# A nanobody against a bacterial nucleotidyltransferase

The nanobody covered a mixed surface on its target, a bacterial nucleotidyltransferase: hydrophobic side chains on helices, acidic residues on strands and loops, and a proline-containing loop near an arginine.

Target sequence: MNAPLLDRLGTTDDDIADFCRTWKIVRFELFGSVLRDDFDAKSDIDILVTFAQQARWRFADLLDMEDDLKRMFGREVDLVERPLLEQSPNWIRRRAILESATQVYASA

Starting nanobody: EVQLVESGGGLVQPGGSLRLSCAASGFTFDDNDIIHWVRRAPGKGEELVARLDLGLEVTYYADSVKGRFTISADISKNTAYLQMNSLRVEDTAVYYCARSPSNIFGHSGSPSEIHWGQGTLVTVSS

Computed backbone of the complex, before any changes:
């Protein structure tokens, strides 16, 4: 979808799509420094996801999901659920994230 | 030395309430922390019960506890809480507090370690 952004992530559209299908993710978005010029070798990848309504995850599954992303991107990741963010009372951070988020994957 | 110490477990009748505490030492809870409550019941695997992202102030609850449990934190006491109301026999478990860092808004990564408490037993029985 966005080739310069995928190059920063060190991955491909297909790899992200496969990850999303494995984990029942219907929307995968990026936010934070990965979208800006201050992104560097130490920067984490900030990720906003929407899971399919029927998805149920144990704590161990969340750790495995995070580990898969770390392997894919070669970096630490921070995974945030979009529906939960939308309910955040911290309107400054909520607005900043939602207005800057860039979609990388959506299910058909 | 980073430690999380849970307390507040015990025996309670169905319909009762308990408040679990998770006191942190060796670090101070801040906007970079995610606090988790995980439980392990006999014959069952681990269940993520509740999660609090301190920076975003967002919460997650397992469907089994929504409307009955509330996660919170008091930064001035360096302590997280799980308020458990309308307890059921199915809530019987060892409850663990865990902490993981969050790197919201592009903060550079730190060593990612999940720190676990020792657990506190909650028994819900007539």
């Amino acid at each position: 979808m966005n080739a310069p952004l995928l190059d920063r992530l060190g991955t491909t559209d297909d790899d992200i799509a496969d990850f999303c299908r494995t984990w029942k993710i219907v929307r995968f978005e990026l936010f934070g420094s990965v979208l800006r010029d201050d992104f560097d070798a130490k920067s984490d990848i900030d990720i906003l996801v929407t899971f399919a309504q029927q998805a149920r995850w144990r704590f161990a599954d969340l750790l495995d999901m995070e580990d898969d992303l770390k392997r894919m991107f070669g970096r630490e990741v921070d995974l945030v659920e979009r529906p939960l963010l939308e309910q955040s009372p911290n309107w400054i951070r909520r607005r900043a994230i939602l207005e800057s988020a860039t979609q990388v994957y959506a299910s058909a | 030395e980073v430690q999380l110490v849970e307390s507040g477990g015990g025996l309670v009748q169905p319909g009762g309430s308990l408040r679990l505490s998770c006191a942190a030492s060796g670090f101070t809870f801040d906007d970079n922390d995610i606090i988790h409550w995980v439980r392990r019941a006999p014959g069952k695997g681990e269940e993520l019960v509740a999660r609090l992202d301190l920076g975003l102030e967002v919460t997650y609850y397992a469907d089994s506890v929504k409307g009955r449990f509330t996660i919170s934190a008091d930064i001035s006491k360096n302590t997280a809480y799980l308020q458990m109301n309308s307890l059921r026999v199915e809530d019987t478990a060892v409850y663990y507090c865990a902490r993981s860092p969050s790197n919201i808004f592009g903060h550079s990564g730190s060593p990612s370690e999940i720190h676990w408490g020792q657990g506190t037993l909650v028994t819900v029985s007539s």

All structures and outcomes here were computed, and none was checked by experiment. Numbering runs sequentially along each chain, without an antibody scheme. Each variant was compared with the template, the best design up to that point, and every substitution was in the binder.

## 1. E57N/N103Y

In CDR2, E57 rested against target P89, while N103 in CDR3 hydrogen-bonded to target D44 and, through the backbone, D78. The variant ranked worse. It could not be placed reliably on the target, and neither substitution could be singled out.

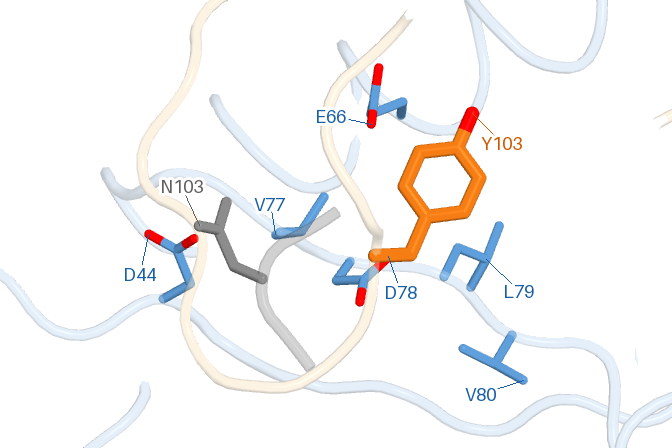
N103Y overlaid on the template's pose near target D44 and D78, with the old side chain gray, the new one orange and target residues blue. Throughout, dashed lines are the polar contacts of just the one model drawn; the description keeps to bonds found in a majority of the models.

## 2. E57G/I114L

E57 lay against target P89, and I114 in CDR3 against target L63. Predicted affinity decreased. Glycine may have loosened CDR2, but the modelled complex was too uncertain to show a cause.

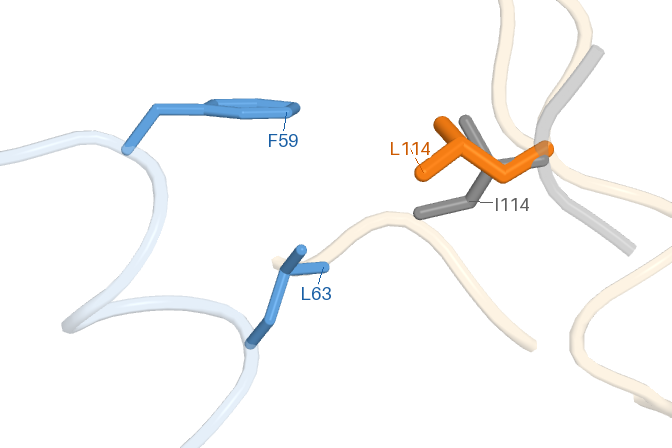
I114L beside target F59 and L63.

## 3. S110E

S110 in CDR3 only grazed target E76. The variant was predicted to bind far better and became the template. E110 also hardly reached E76, but binder E57 gained hydrogen bonds to target S88 and N90, and L56 met target I97, while V58 left target S88. The benefit may therefore have been indirect.

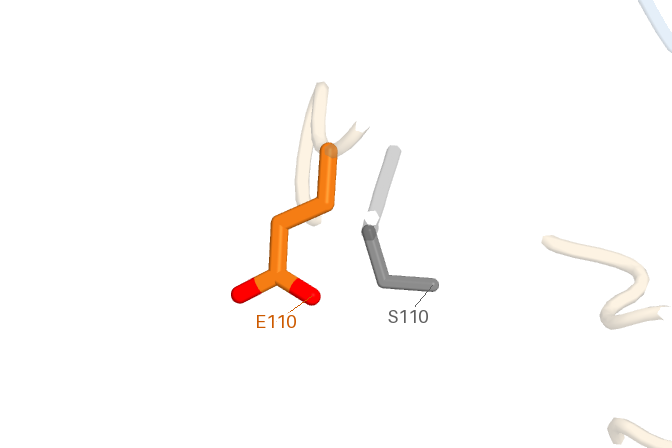
S110E, with no target residue near enough to draw.

## 4. G109Q

G109 in CDR3 made marginal contact with target K42. Glutamine ranked far worse and left the binding geometry uncertain. The loop may need glycine's small size or unusual backbone angles.

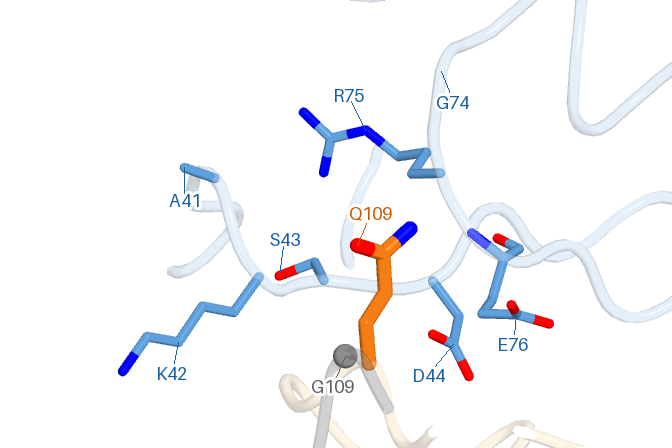
G109Q near target K42, D44 and E76.

## 5. E57H/P111S

E57 now lay against target P89 and N90, hydrogen-bonding to N90 and, through the backbone, S88. P111 in CDR3 brushed target E76. Predicted affinity fell sharply. No dependable pose emerged, though losing either the carboxylate or proline's rigidity could have mattered.

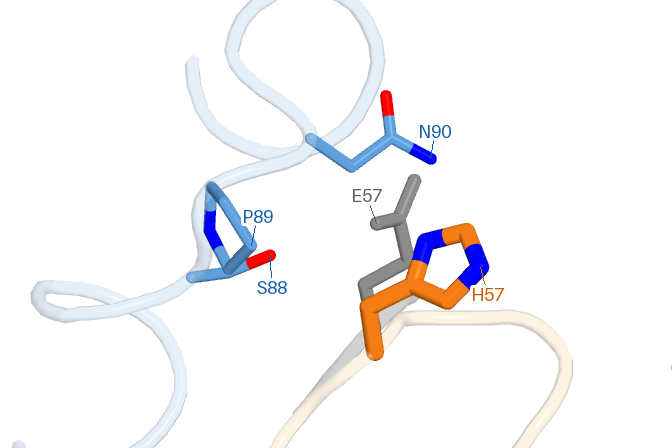
E57H beside target S88, P89 and N90.

## 6. E57L

This substitution changed only E57, the hydrogen-bonding partner of target S88 and N90. It was expected to hurt greatly. Leucine still touched target P89 and N90 but made neither bond, suggesting that packing alone was insufficient at this loop.

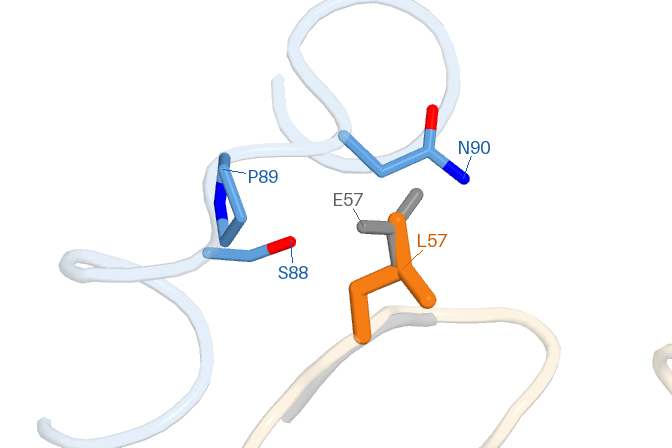
E57L against target S88, P89 and N90.

## 7. V58I/S100R

V58 in CDR2 touched target L84 and L85, whereas S100 in CDR3 had no stable partner. The pair ranked better and was carried forward. I58 contacted target L84 and S88, and R100 formed a salt bridge with target E66. Arginine's reach and charge plausibly suited this acidic region, although its contribution was not isolated.

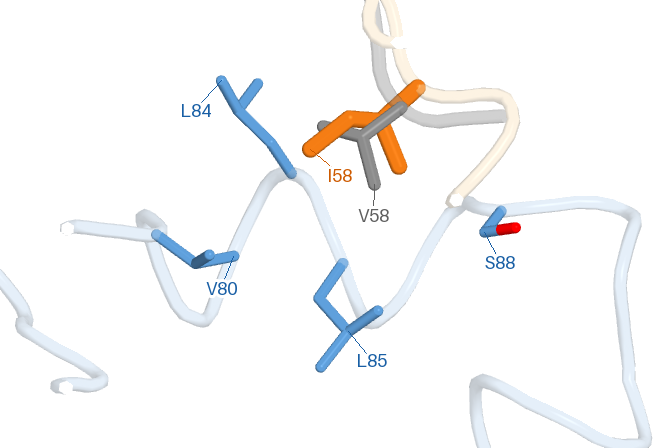
V58I among target V80, L84, L85 and S88.

## 8. I58F/I104Y

I58 sat against target L84 and S88, and I104 in CDR3 against target F31 and D78. The variant was predicted to bind worse. Both rings reached target V80, while binder E57 lost contact with target P89. The added bulk may have shifted the loops.

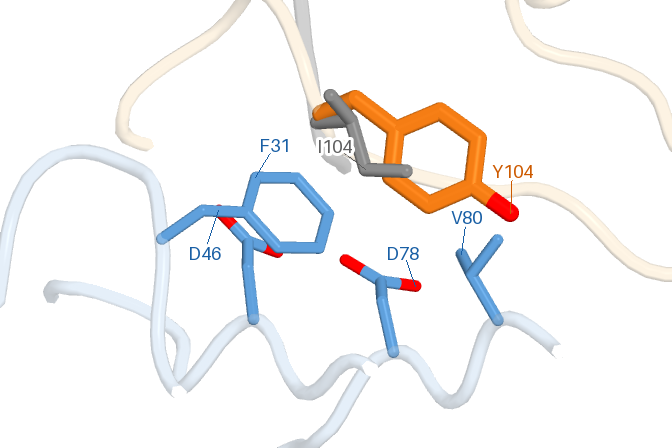
I104Y near target F31, D78 and V80.

## 9. L56F

L56 in CDR2 nestled against target V80 and L85, with a backbone hydrogen bond to S88. Predicted affinity decreased steeply. Phenylalanine kept those contacts and added target R93 and I97, but binder E57 lost target N90, and Y60 lost target L84. The ring apparently gained contacts at its neighbours' expense.

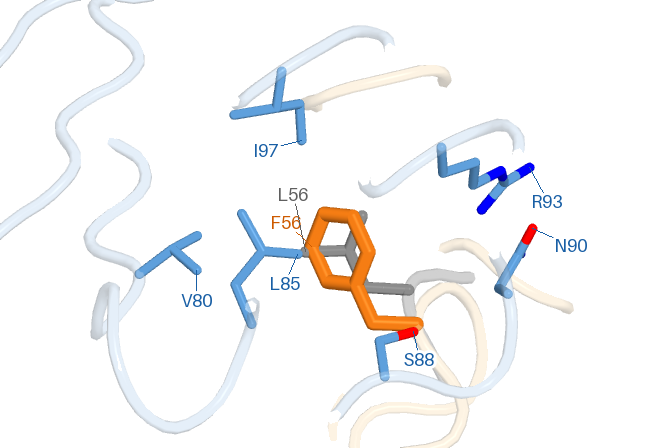
L56F among target V80, L85, R93 and I97.

## 10. G55I/E57L

G55 in CDR2 made a backbone hydrogen bond to target R93, and E57 bonded to target N90. This variant ranked far worse. I55 made a backbone bond to N90 instead, L57 offered only packing, and binder D31 lost its salt bridge to R93. Because E57L had already ranked poorly alone, the role of G55I remained unclear.

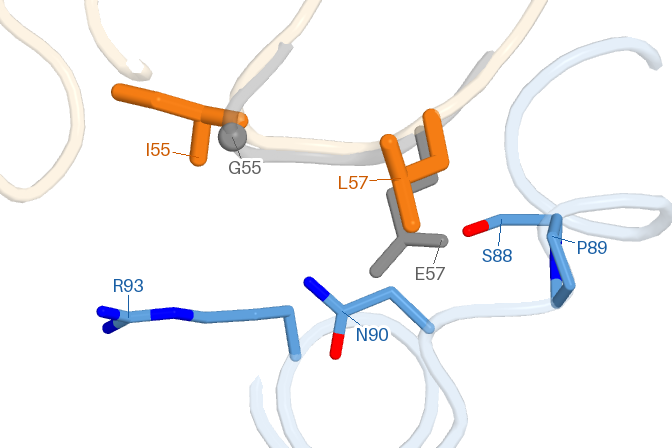
G55I/E57L beside target S88, P89, N90 and R93.

## 11. G106S/E113V

Neither G106 nor E113, both in CDR3, touched the target consistently. Predicted affinity increased, and both substitutions entered the template. The new residues also lacked steady contacts, but binder R100 added a salt bridge to target D78 and a hydrogen bond to the backbone of target V77. A reshaped loop or reduced negative charge could have been responsible.

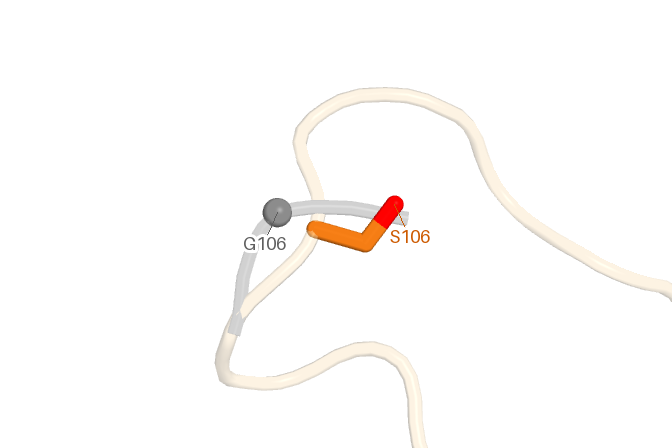
G106S, with no target residue within drawing range.

## 12. I58V/N103H

I58 contacted target L84 and S88, while N103 hydrogen-bonded to target D44 and D78. The ranking was essentially unchanged, so the template stayed. V58 touched target L84 and L85. H103 kept the packing on D44 and the backbone bond to D78, suggesting that the lost D44 hydrogen bond was dispensable or compensated.

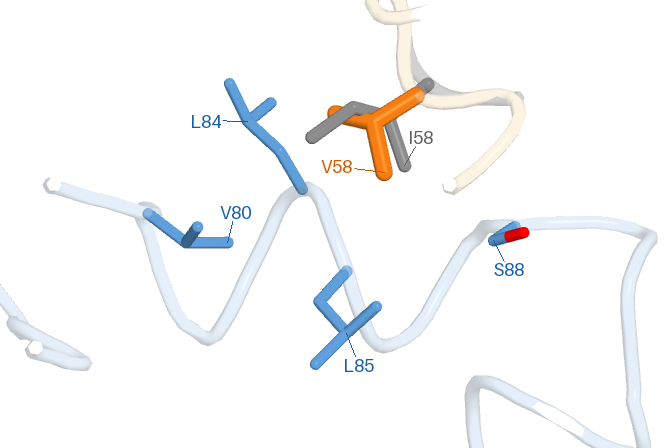
I58V near target L84, L85 and S88.

## 13. R51M/I104H

R51 in CDR2 formed a salt bridge with target E81, and I104 leaned on target F31 and D78. Together the substitutions were expected to hurt. M51 merely skimmed target L84, and H104 retained D78 but lost F31. Either the missing charge pair or the weaker hydrophobic packing could explain this.

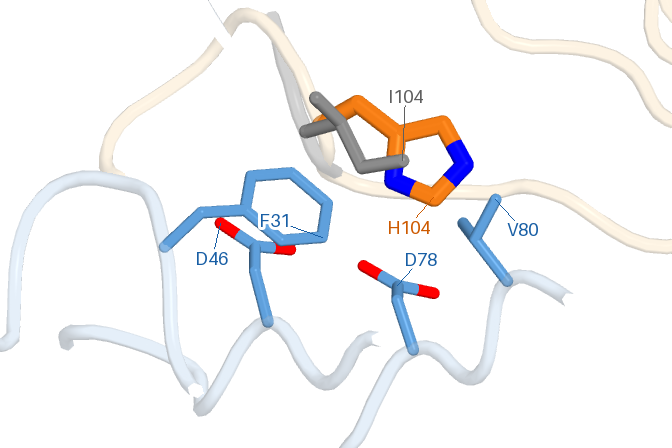
I104H beside target F31 and D78.

## 14. R51K

Here R51, the partner of target E81, was replaced alone. Predicted affinity held about level, and the template was retained. Lysine scarcely reached E81, so the salt bridge seemed inessential, although new contacts, including binder Y60 with target L84, may have offset its loss.

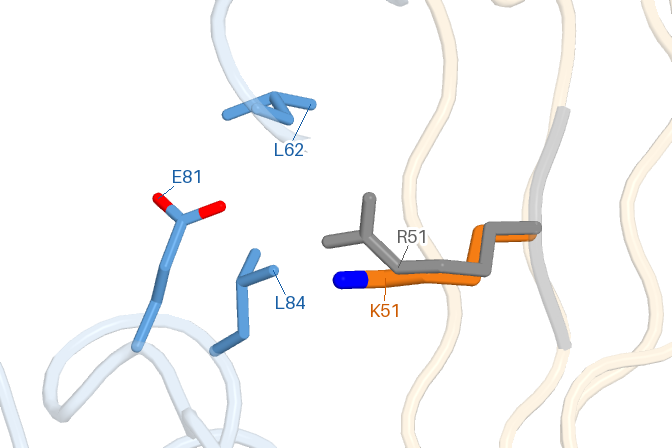
R51K near target L62, E81 and L84.

## 15. I58T/N103D

I58 rested on target L84 and S88, and N103 bonded to target D44 and D78. The variant was predicted to bind far worse. T58 lost L84, and D103 placed a negative charge beside D44. Repulsion and poorer packing may both have contributed.

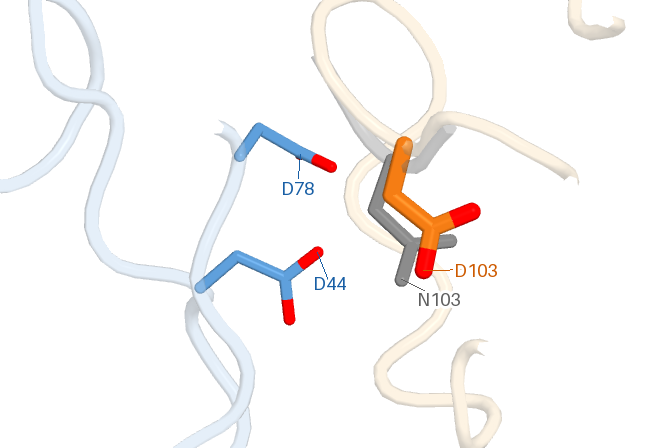
N103D beside target D44 and D78.

## 16. T59S/I104D

T59 in CDR2 lightly touched target L84, while I104 packed against target F31 and D78. Predicted affinity dropped substantially. S59 remained peripheral, but D104 lost the packing and sat near target D46 and D78, making like-charge repulsion a likely cause.

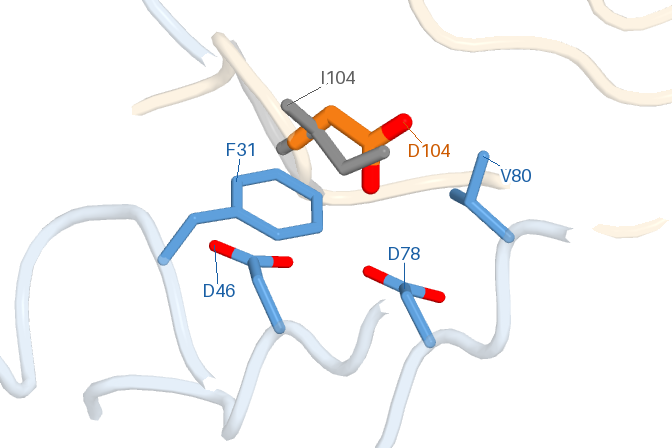
I104D among target F31, D46 and D78.

## 17. S102D/F105L

In CDR3, S102 just reached target D78, and F105 lay against target R93. The pair ranked far worse. L105 still touched R93, but D102 brought its charge close to D78, which lost its salt bridge with binder R100. Repulsion probably contributed, though removing the ring may also have mattered.

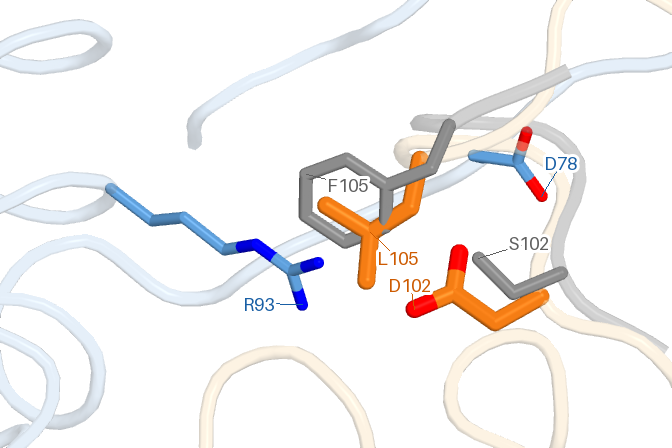
S102D/F105L near target D78 and R93.

## What this target wants from a binder

The best design was variant 11, which carried V58I/S100R/G106S/S110E/E113V and was predicted to bind far better than the starting nanobody.

Final sequence: EVQLVESGGGLVQPGGSLRLSCAASGFTFDDNDIIHWVRRAPGKGEELVARLDLGLEITYYADSVKGRFTISADISKNTAYLQMNSLRVEDTAVYYCARRPSNIFSHSGEPSVIHWGQGTLVTVSS

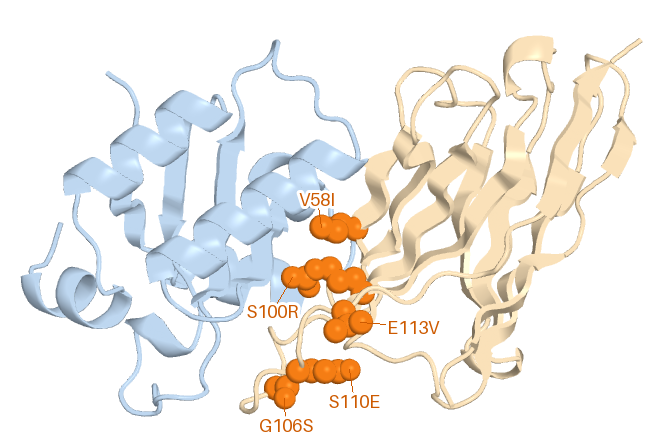
The final complex, with the target pale blue, the binder pale orange and side chains that differ from the start as orange spheres.

In CDR2, the predictions favored a hydrogen-bonding glutamate at 57 facing target N90, flanked by moderately sized aliphatic residues: leucine at 56 and isoleucine or valine at 58, over target V80, L84 and L85. Position 51 accepted arginine or lysine.

In CDR3, they favored designs with arginine at 100 between target E66 and D78, asparagine or histidine at 103 beside target D44, isoleucine at 104 on target F31, and glycine at 109. Residues with little direct contact also mattered, most clearly glutamate at 110.

Binder H36, V38, L48 and W116 packed around target F59, while D31 and D63 paired with target R93 and R56, respectively. These positions were never varied, so their preferences remained untested.

The predictions argued against replacing E57 or putting phenylalanine at 56. Less directly, since the evidence came from paired substitutions, they disfavored aromatic bulk at 58 and 104, and aspartate at 102 to 104, where the binder faced target D44, D46 and D78.